The starting design is an 84-residue minibinder that rests its first and third helices against its target, a DUF493 domain-containing protein.

Target sequence: MTDKSDAFYKKLKSQLADTALWPTEYLYKFIIPADEDKVKEIHTIFNDMGAVINTKASSKGTYSSVSVNVKMKNPDAVIAKYKEVGEKIEGVISL

Starting binder sequence: NPEANFERLDELLFYTMKSAENENPKKLDKYLSQIVVLAKFMDKKEVKRALEKIREQAEIRLIARGSDKEKELMAIFNKQIGLL

Folding the sequences together gives this model.
Amino acid sequence: MTDKSDAFYKKLKSQLADTALWPTEYLYKFIIPADEDKVKEIHTIFNDMGAVINTKASSKGTYSSVSVNVKMKNPDAVIAKYKEVGEKIEGVISL
Amino acid sequence: NPEANFERLDELLFYTMKSAENENPKKLDKYLSQIVVLAKFMDKKEVKRALEKIREQAEIRLIARGSDKEKELMAIFNKQIGLL
């Protein structure tokens, strides 16, 4: 994990704390290379959280767009999931 | 159709990242310019926010691999984002 990555998440934490009362619904959006195991891993990462997960394959089948709508406890929890997804899912784009 | 615009944006964002990871300035500039055009039919603030997130993720990956093209590729991102 780089100094730039640390600075990015520190800023995101401050922004999340300033813009919402916690806990709150949070919408993650990911773009991932087409891979059934990667989609399954998203479901595992958000398991038992009451998450609503929608997956849509691209028209050419080269990637999937995955949305996760889930109630999150606090900004640290939101960031922890971004980090977990980034560590476990190669090629993920987090929007 | 707004759904089609979001689907095309996702596609262009995917290829933008692939172009940056492949260290290809010409393709990066091409895909970013197409996103700028698409943004005229979308919420420009939302498109800009998405591009800023892609830029940050691409920058982190390029730095981690020791790319000698990192600054050139970031300049292309900054140029195109600045049009929004």
């Amino acid at each position: 994990m780089t100094d730039k990555s640390d600075a990015f998440y520190k800023k995101l934490k401050s922004q999340l704390a300033d813009t919402a009362l916690w806990p709150t619904e949070y919408l993650y959006k990911f773009i991932i290379p087409a891979d059934e195991d990667k989609v399954k891993e998203i479901h595992t990462i958000f398991n038992d959280m009451g998450a609503v997960i929608n997956t849509k394959a691209s028209s050419k089948g080269t990637y999937s767009s995955v949305s996760v709508n889930v109630k999150m406890k606090n900004p640290d929890a939101v960031i922890a999931k971004y980090k977990e997804v980034g560590e476990k899912i190669e090629g993920v784009i987090s929007l | 159709n707004p759904e089609a615009n979001f689907e095309r944006l996702d596609e262009l964002l995917f290829y933008t990242m692939k172009s940056a990871e492949n260290e290809n300035p010409k393709k990066l500039d091409k895909y970013l310019s197409q996103i700028v055009v698409l943004a005229k039919f979308m919420d420009k603030k939302e498109v800009k926010r998405a591009l800023e997130k892609i830029r940050e993720q691409a920058e982190i990956r390029l730095i981690a691999r020791g790319s000698d093209k990192e600054k050139e590729l970031m300049a292309i991102f900054n140029k195109q984002i600045g049009l929004l």

Binder helix 1 lies along the target's strands, where its acidic E3, E7 and D10 pair with target lysines K56 and K29, and its L13, F14 and M17 cover a patch formed by target I31, Y63, I93 and L95. Binder helix 3 runs past target residues V92 to L95 and meets a target helix bearing K4, S5 and F8. All structures and binding effects here are computed, and would need experiments to confirm them.

Q: What happens when the starting design takes E11S in helix 1 and I60E in helix 3?

A: Predicted binding is about the same, so the starting design stays. S11 keeps both the packing and the backbone hydrogen bond with target Y63, which suggests that neither needs a glutamate. Position 60 trades packing against target S5 for a hydrogen bond to it.

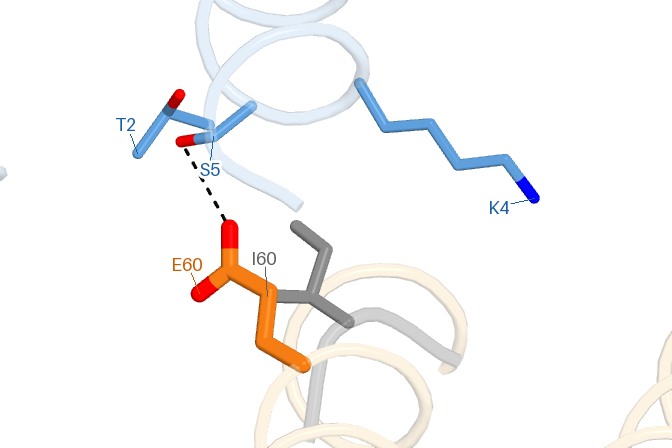
I60E beside target T2, K4 and S5, with the old side chain in gray, the new one in orange and target residues in blue. These views use one predicted model apiece and draw its polar contacts as dashes; the text counts only contacts that most of the models share.

Q: How does a mutant with F6E in helix 1 and I54V in helix 3 compare?

A: It scores above the start and becomes the best design so far, carrying both replacements forward. F6 has no stable contact, whereas E6 forms a salt bridge with target K29. The smaller V54 only grazes target I93 and L95, against which isoleucine packs. The new charge pair is a plausible source of the gain, but neither replacement is tested alone.

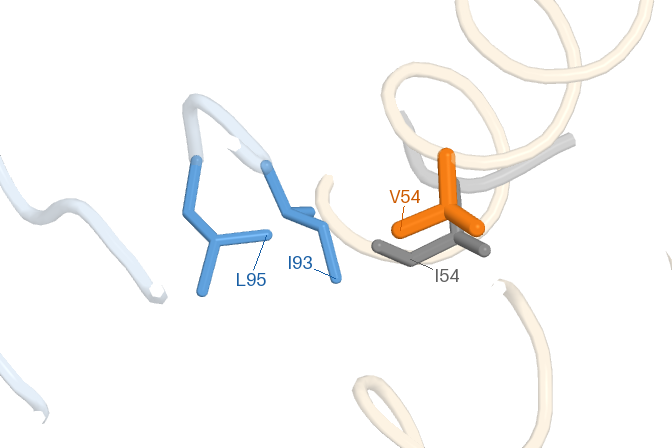
I54V with target I93 and L95.

Q: What is the effect of Y15T in helix 1 together with Q57Y in helix 3?

A: The pair is predicted to weaken binding greatly and is dropped. T15 loses a faint touch on target T62. Y57 keeps glutamine's packing on target S94 and the hydrogen bond to its backbone, while adding another bond to that serine and packing on target I93. These contacts do not explain the loss.

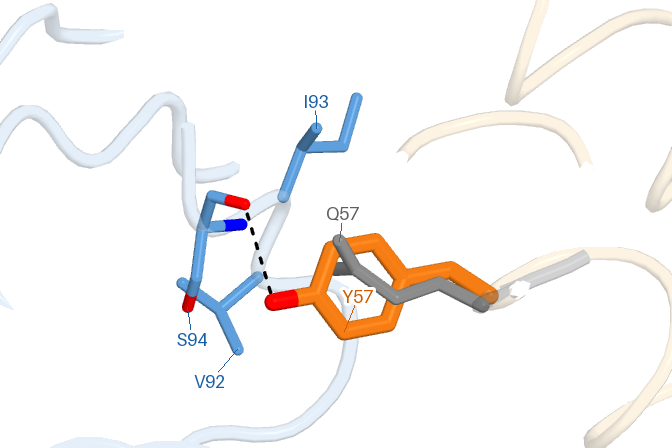
Q57Y with target V92, I93 and S94.

Q: What does M17Y, in helix 1, do on its own?

A: Predicted binding is weaker, and methionine stays. Both side chains pack on target I93, but the mutant loses the hydrogen bond from binder R61 to the backbone of target V92. A rigid ring may fit less easily than flexible methionine and disturb the neighbouring interface.

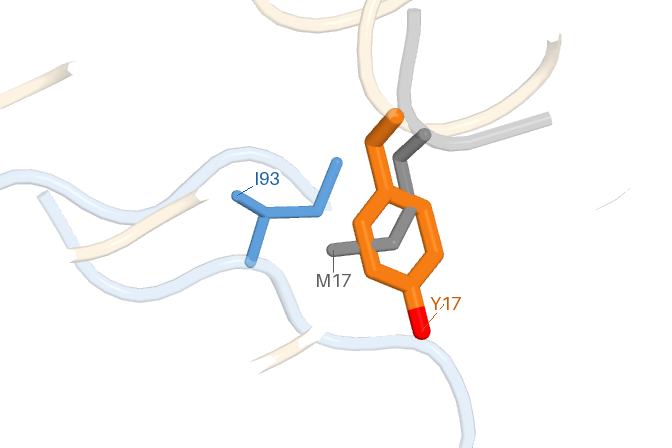
M17Y with target I93.

Q: How do Q57T and I63K, both in helix 3, fare?

A: The mutant scores below the best design so far and is set aside. T57 gives up the packing on target S94 and the hydrogen bond to its backbone, probably because threonine is too short. Position 63 has no lasting contact as either residue, although a contribution from the lysine cannot be excluded.

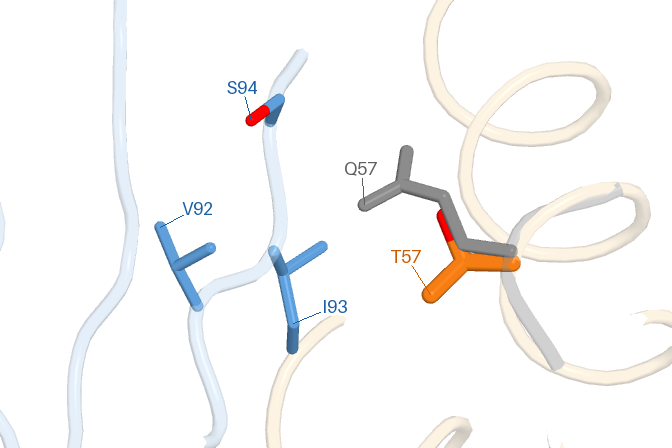
Q57T with target V92, I93 and S94.

Q: What if Q57V is the only replacement?

A: Predicted binding is much weaker, so glutamine is retained. Valine's side chain cannot form hydrogen bonds, and it loses hold of target S94, merely brushing target V92. New packing between binder R61 and target G91 does not compensate. This mutant isolates position 57 and suggests that glutamine's reach and polar tip matter.

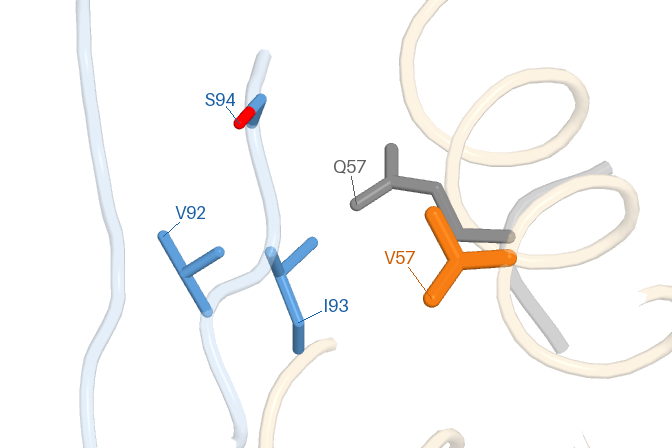
Q57V with target V92, I93 and S94.

Q: How does the design respond to M17W?

A: Tryptophan is predicted to weaken binding greatly and is not kept. It still packs on target I93, and binder I60 gains contact with target K4, but the bond from binder R61 to the target V92 backbone disappears again. Both aromatic replacements share that loss and the larger fares worse, which points to limited room.

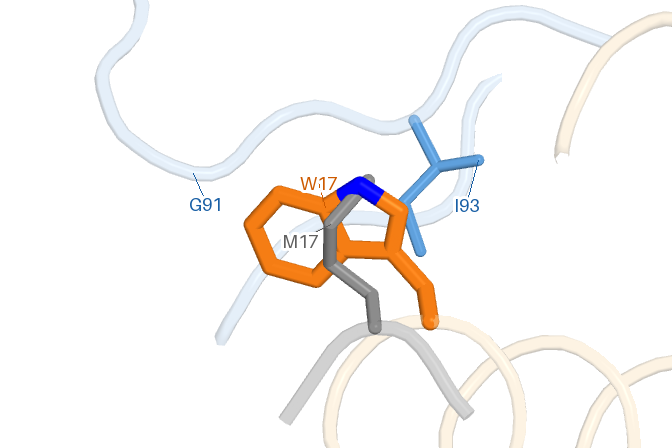
M17W with target G91 and I93.

Q: What follows from D10L, which removes a charge from helix 1?

A: Predicted binding is essentially unchanged, and D10 stays. Leucine keeps the packing on target I31 but loses the salt bridge to target K29 and the hydrogen bond to target S65. Nonpolar contact may offset these losses, or binder E6 may be partner enough for the lysine.

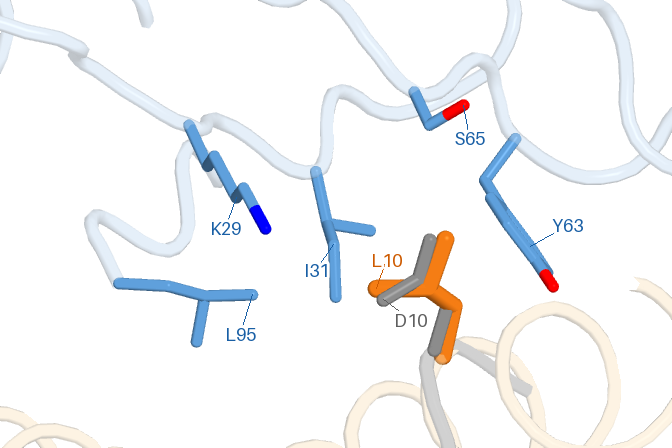
D10L with target K29, I31, Y63, S65 and L95.

Q: Where does Y15W, a larger ring in helix 1, leave the design?

A: It scores about level with the best design so far and is not adopted. Tryptophan packs on target T62, which tyrosine only skims, and binder F14 also gains contact with it. Closer packing on this loop residue seems to bring little.

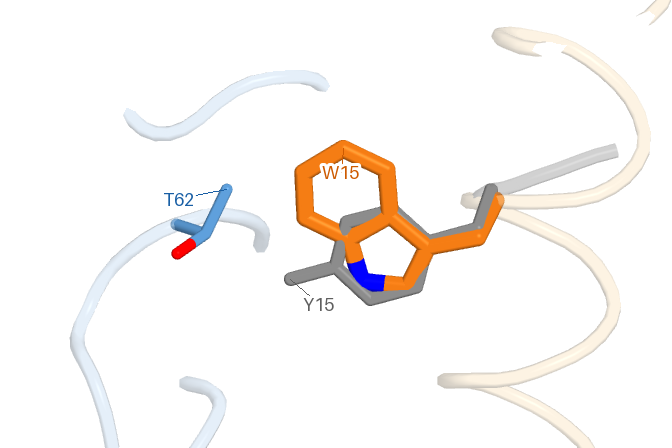
Y15W with target T62.

Q: What comes of combining E11M in helix 1 with R61Y in helix 3?

A: Predicted binding is weaker, and neither is kept. M11 preserves the packing and backbone hydrogen bond with target Y63, and binder F14 picks up target T62. Y61, however, loses arginine's hydrogen bond to the target V92 backbone and finds no stable substitute. That loss is the likelier cause, though the pair does not isolate it.

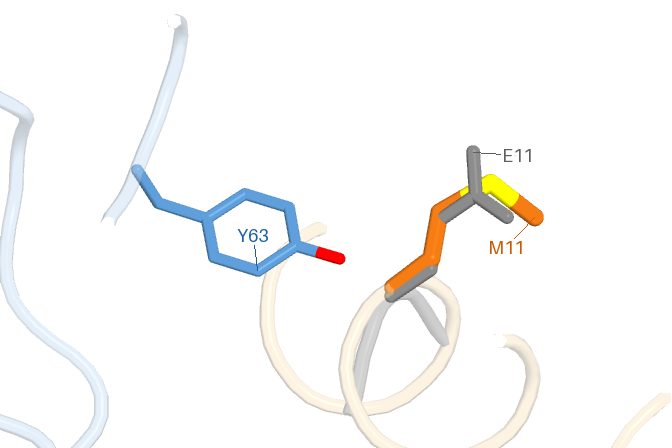
E11M with target Y63.

Q: How does F14V in helix 1 with E56W in helix 3 score?

A: It scores about the same, leaving the best design so far in place. V14 still packs on target Y63 but no longer on target I31. W56 extends its position's contact from target F8 to S5 and Y9 as well. Binder K53 also gains a hydrogen bond to target Y82, and binder I60 packs on target K4. Gains on one helix may cancel a loss on the other, or both may be minor.

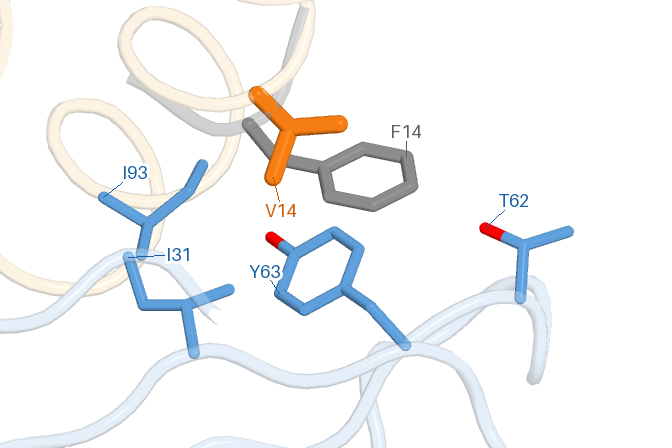
F14V with target I31, T62, Y63 and I93.

Q: What does V54Y do in helix 3?

A: The mutant scores far below the best design so far, so V54 remains. No reliable bound arrangement emerges, which leaves the tyrosine's contacts unknown. Since isoleucine and valine both sit next to target I93 and L95, a reasonable inference is that the space accepts a modest aliphatic side chain but not a large ring.

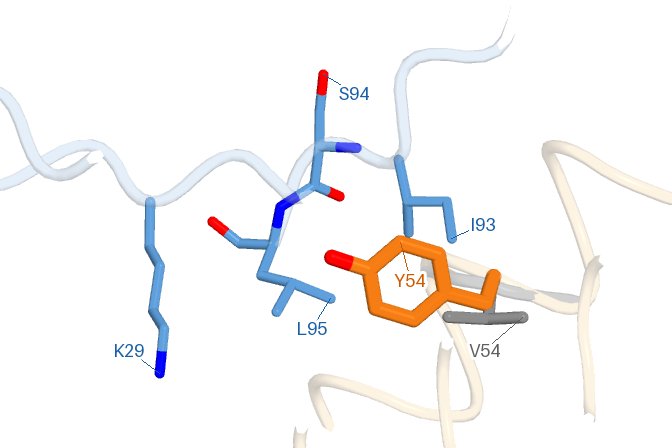
V54Y laid onto the earlier design's pose, with target K29, I93, S94 and L95.

Q: What about E6M in helix 1 with Q57A in helix 3?

A: Together they are predicted to weaken binding greatly, and both are discarded. M6 reduces the salt bridge with target K29 to a glancing contact, and A57 loses the packing and backbone hydrogen bond at target S94. Each helix gives up a polar link, and their shares of the loss cannot be separated.

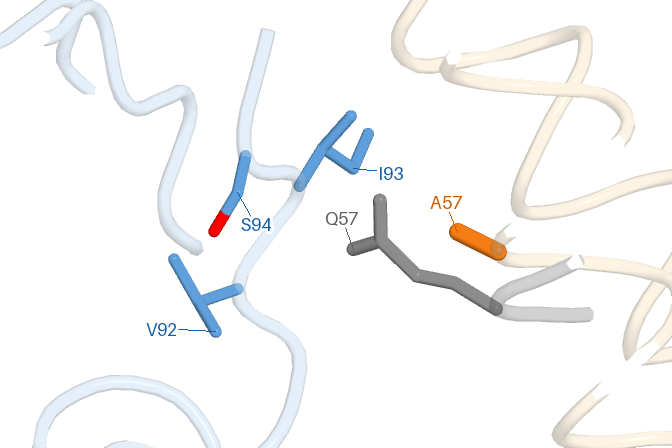
Q57A with target V92, I93 and S94.

Q: How does the helix 3 pair Q57N and I63M compare?

A: Predicted binding is much weaker, and the pair is left behind. Asparagine has glutamine's amide on a chain one carbon shorter, and it hardly reaches target S94, losing the hydrogen bond to its backbone. M63 gains packing on target K4. Alongside the other position 57 mutants, this suggests that the amide needs glutamine's full length.

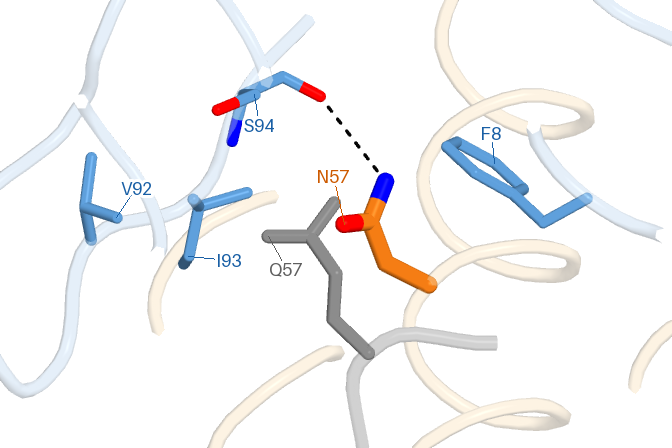
Q57N with target F8, V92, I93 and S94.

Q: What happens with L13I in helix 1 and K53M in helix 3?

A: The pair is predicted to strengthen binding, and this mutant becomes the best design so far. In the preceding best design, L13 packs only on target L95, whereas I13 reaches target I31 and I93 too. M53 gives up lysine's hydrogen bond to the target L95 backbone, keeps packing on target F8 and L95, and adds target Y82. Fuller coverage of this largely hydrophobic surface probably helps, with the credit belonging to the pair.

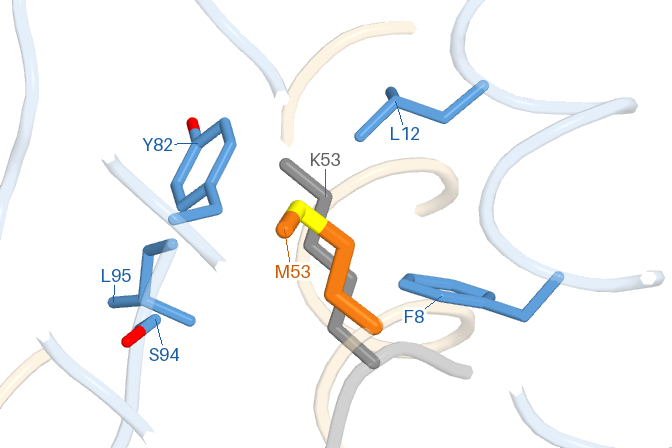
K53M with target F8, L12, Y82, S94 and L95.

Q: What is the result of placing two tyrosines in helix 3, Q57Y and R61Y?

A: The mutant scores far below the best design so far and is dropped. It cannot be placed on the target with confidence, so no new contacts can be described. The original glutamine and arginine bond to the backbone of target S94 and V92, and replacing both may disrupt how helix 3 is anchored.

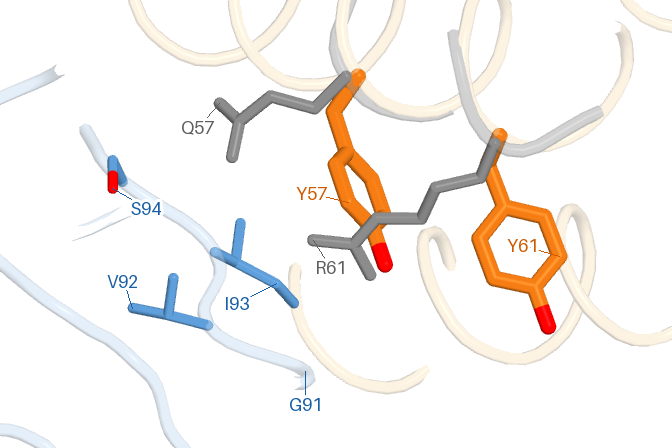
Q57Y and R61Y laid onto the earlier design's pose, with target G91, V92, I93 and S94.

Q: How do F14L in helix 1 and E52T in helix 3 affect the design?

A: Predicted binding holds about steady, and neither is carried forward. L14 keeps target Y63 but loses target I31, and T52 loses a marginal contact with target F8. Binder E7 exchanges its salt bridge with target K56 for hydrogen bonds to target S59, while binder I63 gains packing on target K4. The interface appears to tolerate these rearrangements.

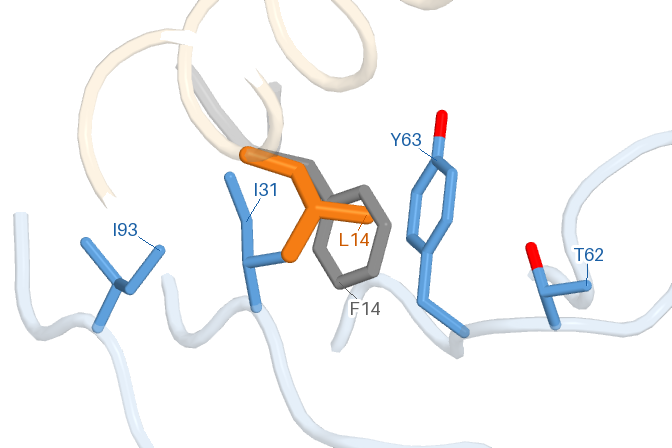
F14L with target I31, T62, Y63 and I93.

Q: What does E56D, which shortens an acidic side chain in helix 3, do?

A: Predicted binding is stronger, making this mutant the best design so far. D56 keeps the packing on target F8 and forms a salt bridge with target K11, whereas E56 in the preceding best design pairs with target K4. Binder Q57 now packs on target F8, and binder I60 and I63 on target K4. The shorter acid may let the two helices settle closer together.

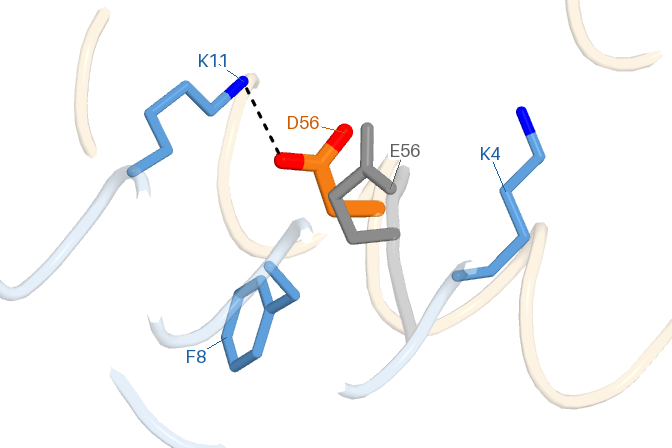
E56D with target K4, F8 and K11.

Q: How does D10Y in helix 1 fare?

A: It scores on a par with the best design so far, so aspartate stays. Tyrosine packs on target I31, Y63, S65 and L95, but forfeits the salt bridge to target K29 and the hydrogen bond to target S65. As with leucine, packing seems able to stand in for polar contacts here without a net gain.

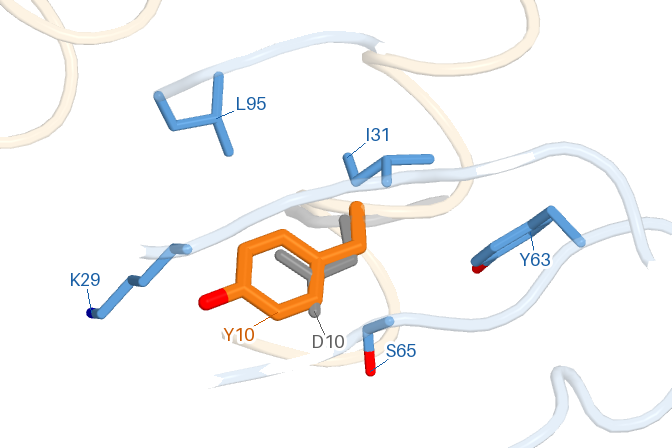
D10Y with target K29, I31, Y63, S65 and L95.

The best design overall carries F6E, L13I, K53M, I54V and E56D. It scores far above the start, and its interface is predicted with confidence.

Final binder sequence: NPEANEERLDELIFYTMKSAENENPKKLDKYLSQIVVLAKFMDKKEVKRALEMVRDQAEIRLIARGSDKEKELMAIFNKQIGLL

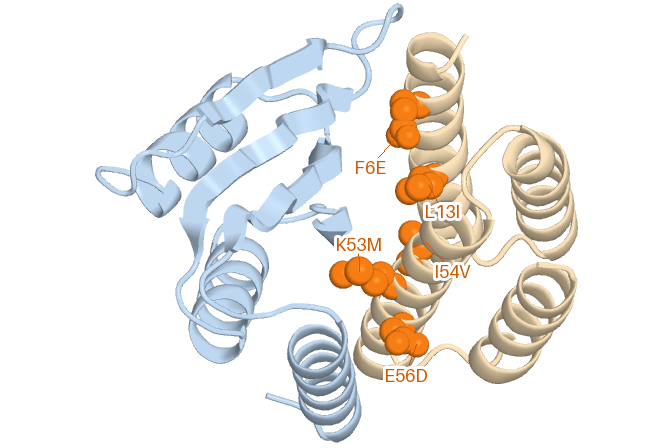
The whole final complex, with the target in pale blue, the binder in pale orange and side chains that differ from the start as orange spheres.

The predictions favor a binder that hydrogen bonds to the target's backbone at S94 and V92, using glutamine at binder position 57 and arginine at 61. The evidence is strongest for Q57: every mutant that replaces it scores lower, including one with valine as the sole change. Support for R61 is less direct, because it is replaced only in pairs.

Over target F8, I31, Y82, I93 and L95, the predictions favor nonpolar side chains of moderate size, namely binder I13, M17, M53 and V54. Around this patch, they favor acids facing the target's lysines: binder E6 and D10 at target K29, E7 at target K56, E59 at target K4 and D56 at target K11. Of these acids, only aspartate at 56 has a predicted benefit shown by a single replacement.

Binder positions 10, 11, 14 and 60 appear more forgiving, and a larger ring at 15 changes little. The choices to avoid, by these predictions, are aromatic rings at 17 or 54, shorter side chains at 57, and probably tyrosine at 57 or 61. Added contacts alone do not ensure stronger predicted binding, and the favored designs add theirs while keeping the hydrogen bonds from Q57 and R61 intact.